The binder covers a largely helical face of acyl carrier protein from Pseudomonas, where an acidic patch and its neighboring loops lie beside exposed aromatic and aliphatic side chains. It is a 126-residue nanobody that reaches this surface with all three CDRs and part of its framework.

The target sequence: MDNEALRNKLNVMIAEQLGISEQEVSRGYGGYGHTLENLGADEYDIISLLMALSGEFGISISDEDAQTLDTPKAIYEYILKQTKG

The starting nanobody: DVQLVESGGGLVQAGGSLRLSCAASGFTFSGNDMYWGRQAPGKGREWVSGIAKGGSETAYASSVKGRFTISRDNAKNTLYLQMNNLKPEDTALYYCVKIELIYDPSSGYRRREKYWGQGTQVTVSS

Modelled complex:
Amino acid sequence: MDNEALRNKLNVMIAEQLGISEQEVSRGYGGYGHTLENLGADEYDIISLLMALSGEFGISISDEDAQTLDTPKAIYEYILKQTKG
Amino acid sequence: DVQLVESGGGLVQAGGSLRLSCAASGFTFSGNDMYWGRQAPGKGREWVSGIAKGGSETAYASSVKGRFTISRDNAKNTLYLQMNNLKPEDTALYYCVKIELIYDPSSGYRRREKYWGQGTQVTVSS
């Protein structure tokens, strides 16, 4: 999967989980003030998203790593690292 | 109509175990992630555990990790929570939770709604 396709897939997954538009998720790649919490995520949203990411990409996300995944950008960079080696 | 019916709660001494069940109906259970939450007296609801629709991905709040085990039986439309080494701070009303994504025509995007059962009381004495 190329980088653009990965980003688009992640945008869809995050948007569906949070009940927001993909455009709103894409603004989170700018980083400033657009954490998942600021985009409206509660604890259930975050846990659901992490379970969905683990299942979709066949990866295990440690508690330590999960704490760093607080923006769409952080998630994208993490998944890219885990799937491209 | 979504129905979630929790059972298996009770009074148990610290260090004890309980197994909670949640019977689900009115939706495709096997197509939905499921969760346990709890509400201690005088406090807000807090997340306890989650399990993905396929059953292979699970998650736990740090306060229960290693002591509680979530599982599901999709053939029986039932969610479970095995609670071991119970502590007085685990005393709460326990709920199973389903989240439904609903299209919101006023905003043009999907909204989340959470469904909770009536809950089952767990009381852990010291």

All structures and outcomes here are computed rather than measured, with each swap's effect inferred from how a prediction model rates the interface. Numbering is sequential along each chain, not by an antibody scheme.

At the start, target Y44 is surrounded by binder Y35, W47, V97, I99, K114 and W116. In CDR2, A52, E57 and A59 cover target M51, while R112 and K114 of CDR3 pair with target D45 and D42, respectively. Each variant is built on the incumbent, the best design so far, and compared with it.

## Variant 1: I99Q

The I99Q variant is predicted to bind better than the starting design. The CDR3 isoleucine rests against target Y44, whereas glutamine only brushes target Q17, D42, Y44 and D45. No firm new contact explains the gain, though an amide may suit this polar neighborhood better than a hydrocarbon. I99Q is carried forward.

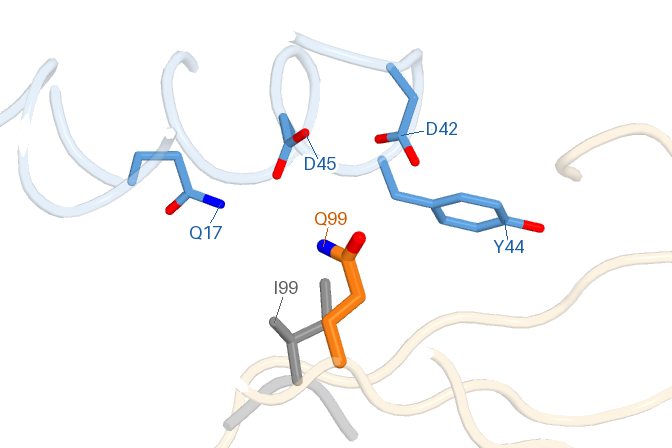
I99Q beside target Q17, D42, Y44 and D45, with the old side chain gray, the new one orange and target residues blue. Throughout, dashed lines are the polar contacts of just the one model drawn; the discussion ignores those that don't recur across predictions.

## Variant 2: I51L/E57I

Carrying I51L/E57I, the binder has weaker predicted binding than the incumbent. Either side chain at CDR2 position 51 only grazes target M51. Isoleucine at 57 keeps target M51 and G55 but loses S54. Binder Y35 gains contact with target M51, and binder W47 a hydrogen bond to target E43, without making up the difference. Neither swap can be blamed separately, and both are dropped.

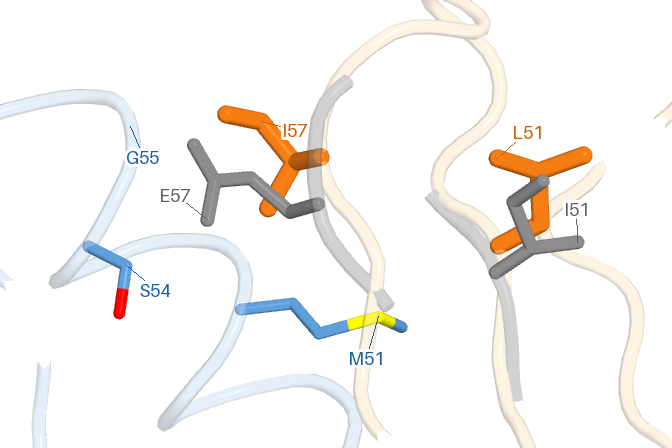
I51L/E57I with target M51, S54 and G55.

## Variant 3: E57L/K114Y

For E57L/K114Y, the computed verdict is strongly destabilizing for binding. The pair removes a glutamate lying along target M51, S54 and G55, and a lysine that bridges to target D42 and leans on Y44. The variant cannot be placed reliably, so the new contacts are unknown. Disturbing both CDR2 and CDR3 may be too costly.

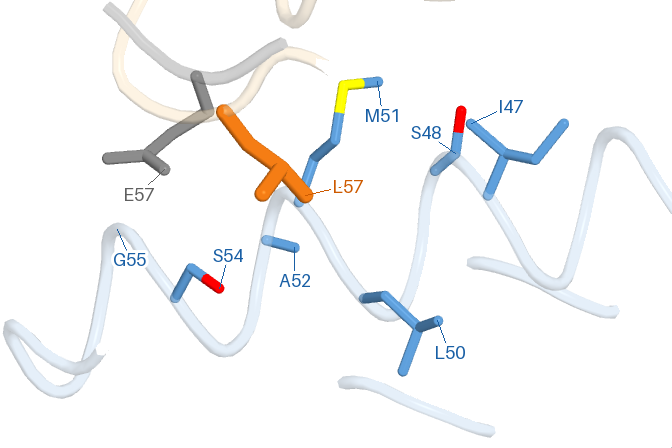
E57L, with the variant laid onto the earlier design's pose, near target M51, S54 and G55.

## Variant 4: K114R

If K114R is introduced, binding is expected to weaken. Arginine adds a salt bridge with target D45 to the one with D42, but gives up the lysine's packing against target Y44, and binder L101 leaves target G19. In this background the lost packing seems to outweigh the added charge pair, and the lysine stays.

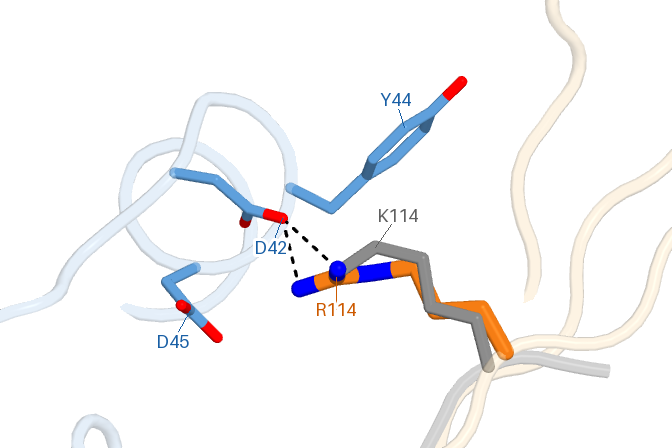
K114R with target D42, Y44 and D45.

## Variant 5: Y35R

Set against the incumbent, Y35R is judged far worse in predicted binding. The incumbent's CDR1 tyrosine lies against target Y44 and I47 and hydrogen-bonds to S48. With arginine, no dependable pose emerges. The target is acidic, but this spot is largely nonpolar and probably accommodates a charge poorly.

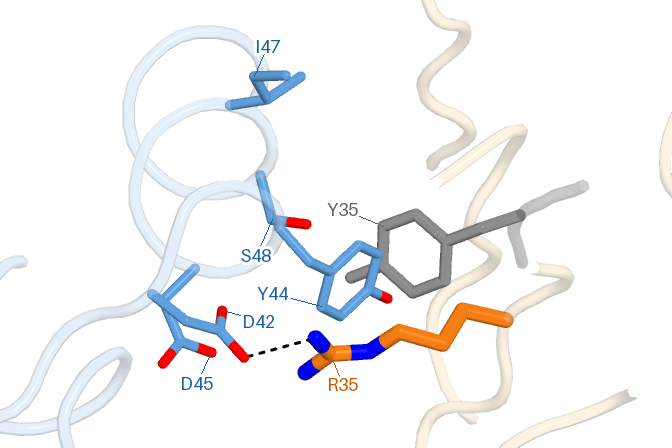
Y35R near target Y44, I47 and S48.

## Variant 6: I51G

With I51G, the binder is severely impaired in modelled binding. Both isoleucine and glycine make only marginal contact with target M51, so the contacts do not explain it. The isoleucine may support CDR2 from within the nanobody, where glycine would leave a cavity and a looser backbone.

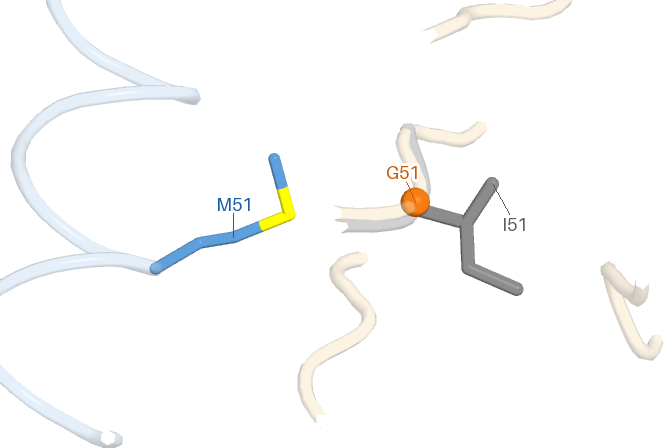
I51G beside target M51.

## Variant 7: E57L

E57L alone comes out as strongly destabilizing for the predicted complex. Glutamate spans target M51, S54 and G55, but leucine keeps only G55, and binder A52 also loses its hold on target M51. The branched hydrocarbon apparently unsettles CDR2, and this swap could by itself account for much of the E57L/K114Y loss.

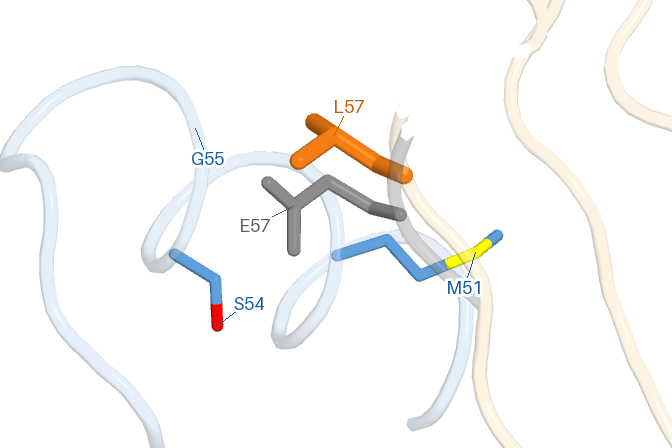
E57L with target M51, S54 and G55.

## Variant 8: R110N

If R110N is made, predicted binding stays about the same. The CDR3 arginine skims target G19, and asparagine settles against it more closely. Neither that contact nor the lost charge seems to matter much, and the incumbent is retained.

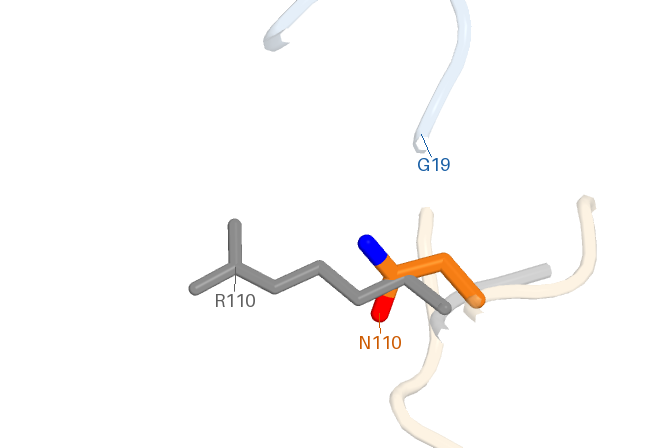
R110N beside target G19.

## Variant 9: R112L/K114L

The R112L/K114L variant is predicted to bind far worse than the incumbent. Binder R112 pairs with target D45 and hydrogen-bonds to the backbone of target L18 and G40, while binder K114 pairs with target D42. Leucine side chains can make none of these polar bonds, and the binding geometry becomes uncertain. The acidic patch probably needs positive partners, though the two losses cannot be separated.

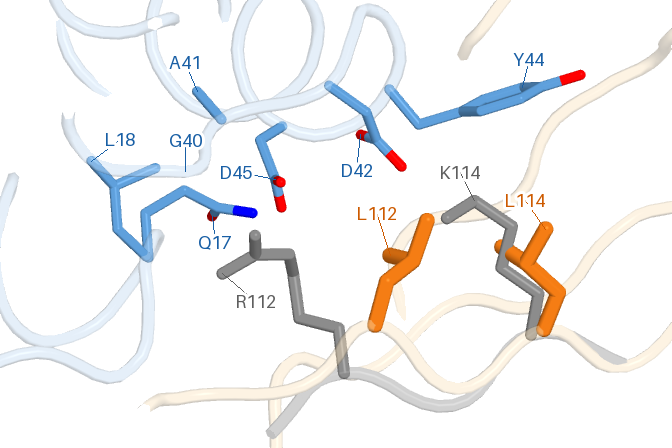
R112L/K114L laid onto the earlier design's pose, near target L18, G40, D42, Y44 and D45.

## Variant 10: Y35E

Carrying Y35E, the binder is greatly impaired in predicted binding. The ring that meets target Y44 and I47 is gone, and the model finds no convincing placement. Since charges of both signs fare badly here, the likely problem is trading an aromatic surface for a charged group.

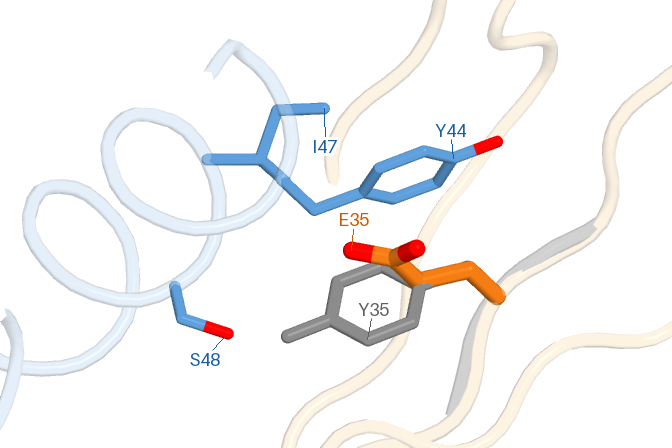
Y35E laid onto the earlier design's pose, with target Y44, I47 and S48.

## Variant 11: A52F

The computed verdict on A52F is destabilizing for binding. Phenylalanine keeps the alanine's contact with target M51 and also reaches the target's own A52. More contact brings no benefit, perhaps because CDR2 sits too close to the helix to take a bulky group comfortably.

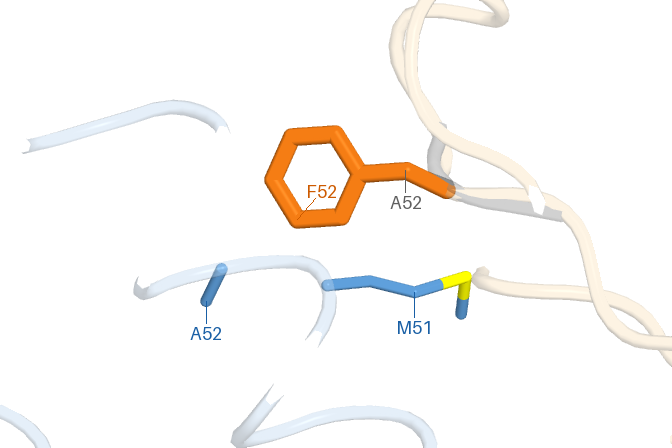
Binder A52F with target M51 and A52.

## Variant 12: V97S

Introduce V97S, and binding is predicted to weaken. Valine presses against target Y44, which the smaller, polar serine hardly reaches. Binder K114 also loses that ring, and binder R112 trades a backbone hydrogen bond with target G40 for one with Q17. The valine probably helps maintain a nonpolar seat for target Y44.

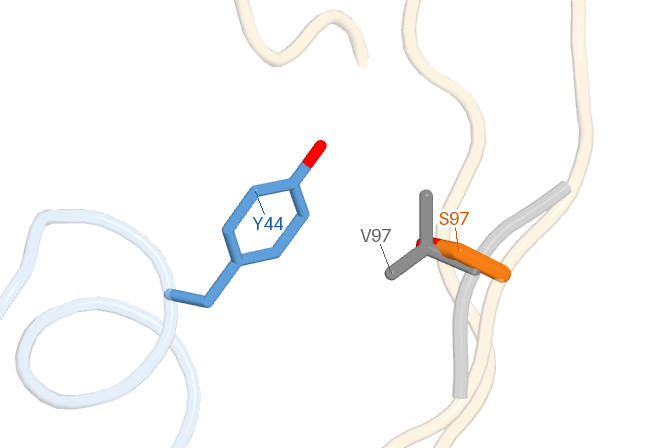
V97S beside target Y44.

## Variant 13: G50F

Compared with the incumbent, G50F is judged far worse in modelled binding. This CDR2 glycine lies just within reach of target I47 and M51, and the phenylalanine variant has no trustworthy pose. My inference is that the absent side chain leaves room for the target helix, which a ring would obstruct.

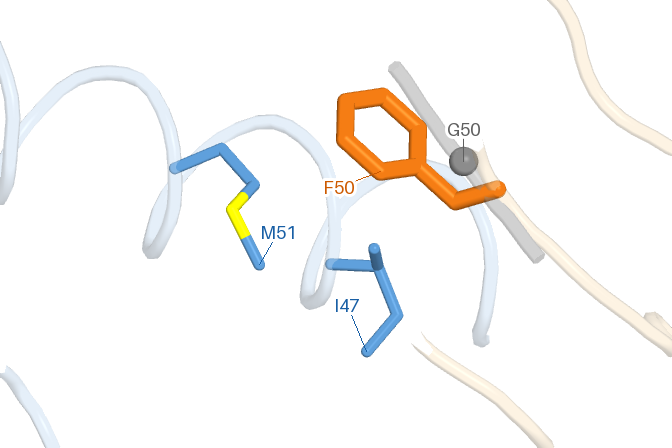
G50F with target I47 and M51.

## Variant 14: A52L/E57D

With A52L/E57D, predicted binding falls far below the incumbent's. Leucine touches target A52 as well as M51, much as phenylalanine does. Aspartate keeps the charge at binder position 57 but, being shorter, loses target S54 and scarcely meets M51 and G55. A new hydrogen bond from binder W47 to target E43 does not rescue the pair. Added bulk and lost reach may both contribute.

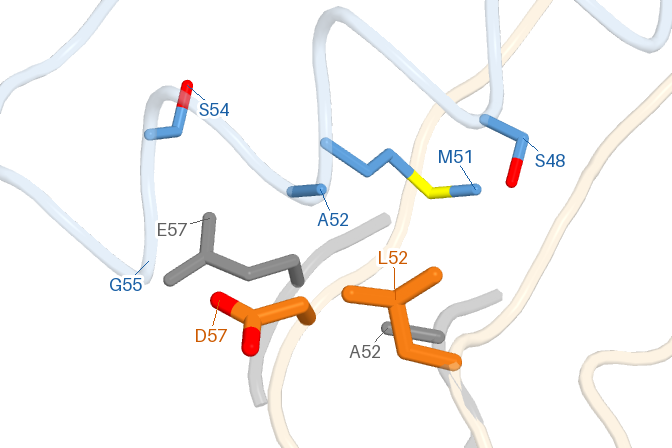
A52L/E57D with target M51, A52, S54 and G55.

## Variant 15: E57T

E57T registers as destabilizing for the modelled complex. Threonine holds on to target M51 but loses the glutamate's contacts with S54 and G55. This suggests that length is part of what the position needs.

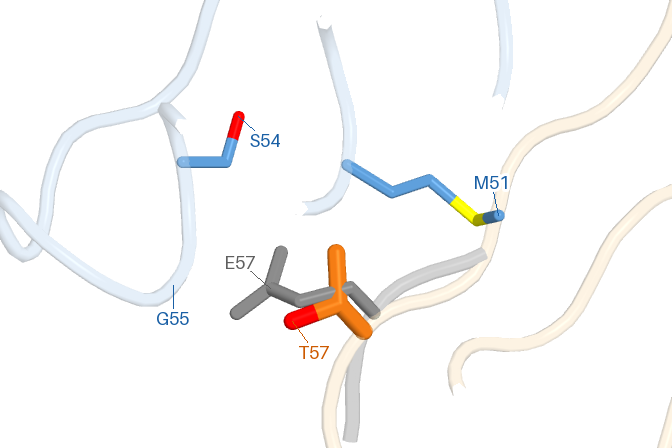
E57T with target M51, S54 and G55.

## Variant 16: Y35F

If Y35F is introduced, binding is expected to improve. Phenylalanine preserves the packing against target Y44 and I47 while giving up the hydrogen bond to target S48. The ring appears to be the useful part, and the hydroxyl may cost more to bury than its bond repays. The incumbent becomes Y35F/I99Q.

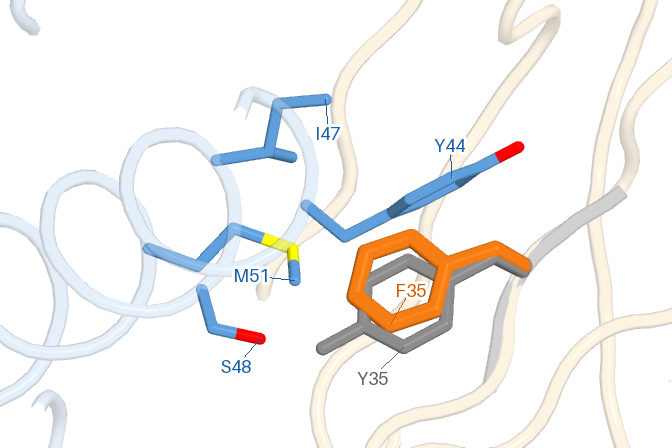
Y35F with target Y44, I47, S48 and M51.

## Variant 17: I102L/K114R

The I102L/K114R variant is judged equivalent to the incumbent in predicted binding. Neither residue at binder position 102 has a lasting contact with the target. Arginine at 114 reproduces the lysine's bridge to target D42 and its packing against Y44, and binder R112 gains contact with target L18. With so little changed at the interface, a tie is plausible. The pair is not kept.

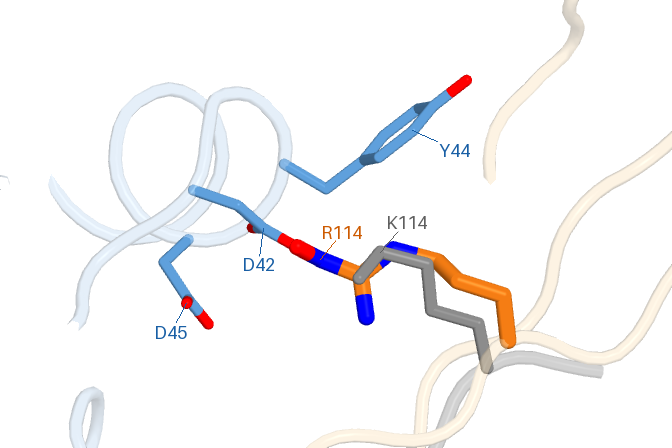
K114R with target D42, Y44 and D45.

## Variant 18: E100R/K114R

Carrying E100R/K114R, the binder improves on the incumbent in predicted binding. Binder E100 has no steady partner, whereas R100 bridges to target D42 and D45 and hydrogen-bonds to the G40 backbone. Binder R114 engages both aspartates while still resting on target Y44.

The neighbors adjust. Binder Q99 moves the hydrogen bond it has by now with target D45 to Q17, and binder W47 gains one to target E43. Binder L101 and R112 lose their packing against target G19 and D45, respectively. Reversing a negative charge near an acidic patch is an attractive explanation, but E100R is never tried alone, so the credit belongs to the pair. Both swaps are carried forward.

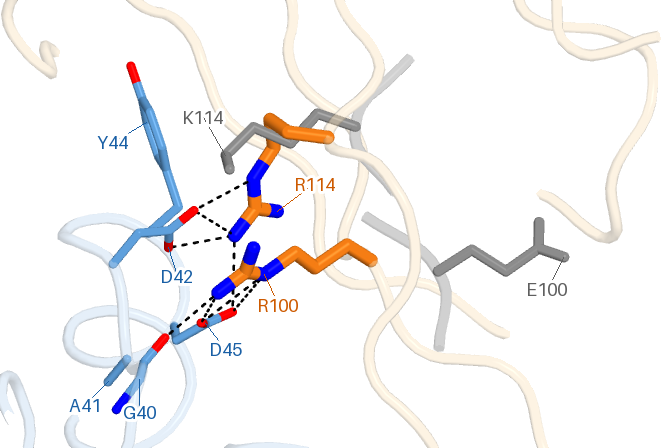
E100R/K114R with target G40, D42, Y44 and D45.

## Variant 19: E57Q

For E57Q, the prediction is a loss of binding strength. Glutamine covers target M51, S54 and G55 just as glutamate does, so local contacts do not explain it. The differences appear in CDR3, where R100 loses its bonds to target G40 and D42, and Q99 its bond to target Q17, although binder R112 regains packing against target D45. The glutamate's charge may help position the binder as a whole, and it stays.

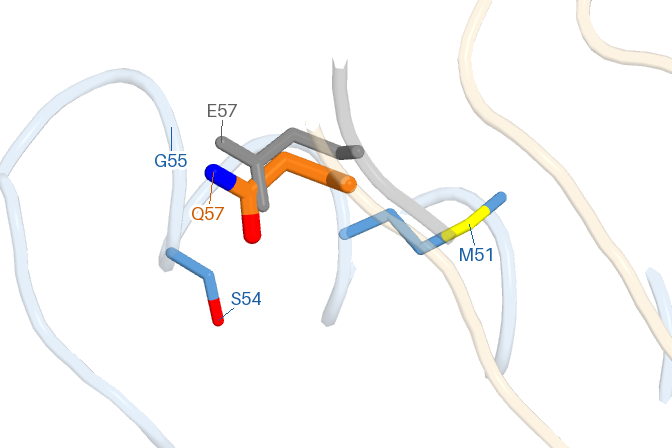
E57Q with target M51, S54 and G55.

## The resulting design

The best design overall is Y35F/I99Q/E100R/K114R, predicted to bind far better than the start through a confidently modelled interface.

Its sequence: DVQLVESGGGLVQAGGSLRLSCAASGFTFSGNDMFWGRQAPGKGREWVSGIAKGGSETAYASSVKGRFTISRDNAKNTLYLQMNNLKPEDTALYYCVKQRLIYDPSSGYRRRERYWGQGTQVTVSS

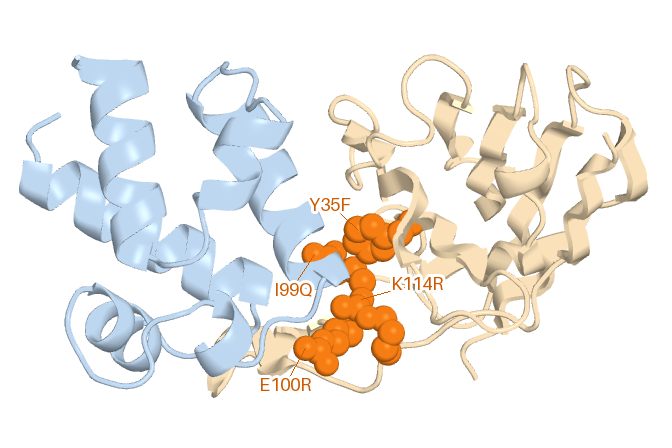
The final complex, with the target pale blue, the binder pale orange and side chains that differ from the start as orange spheres.

## What the target wants

Around target Y44 and I47, the predictions favor a nonpolar seat built from binder F35, W47 and V97. At target D42 and D45 they favor positive side chains, best supplied here by R100 and R114 together, with R114 also lying against target Y44. Nearby, glutamine is preferred to isoleucine at binder position 99. In the final model, binder R111 rather than R112 bonds to the target backbone at L18, L39 and G40. Binder D33 bonds to target S48, and binder K65 pairs with target D63. These three positions, like W47, are never varied, so their preferences are untested.

Over target M51, the predictions favor CDR2 as it starts: small residues at 50 and 52, isoleucine at 51, and a glutamate at 57, whose length and charge both seem to count. They argue against bulk at binder position 50 or 52, glycine at 51, shorter or uncharged residues at 57, a charge at 35, serine at 97, and stripping the positive charges from 112 and 114 together.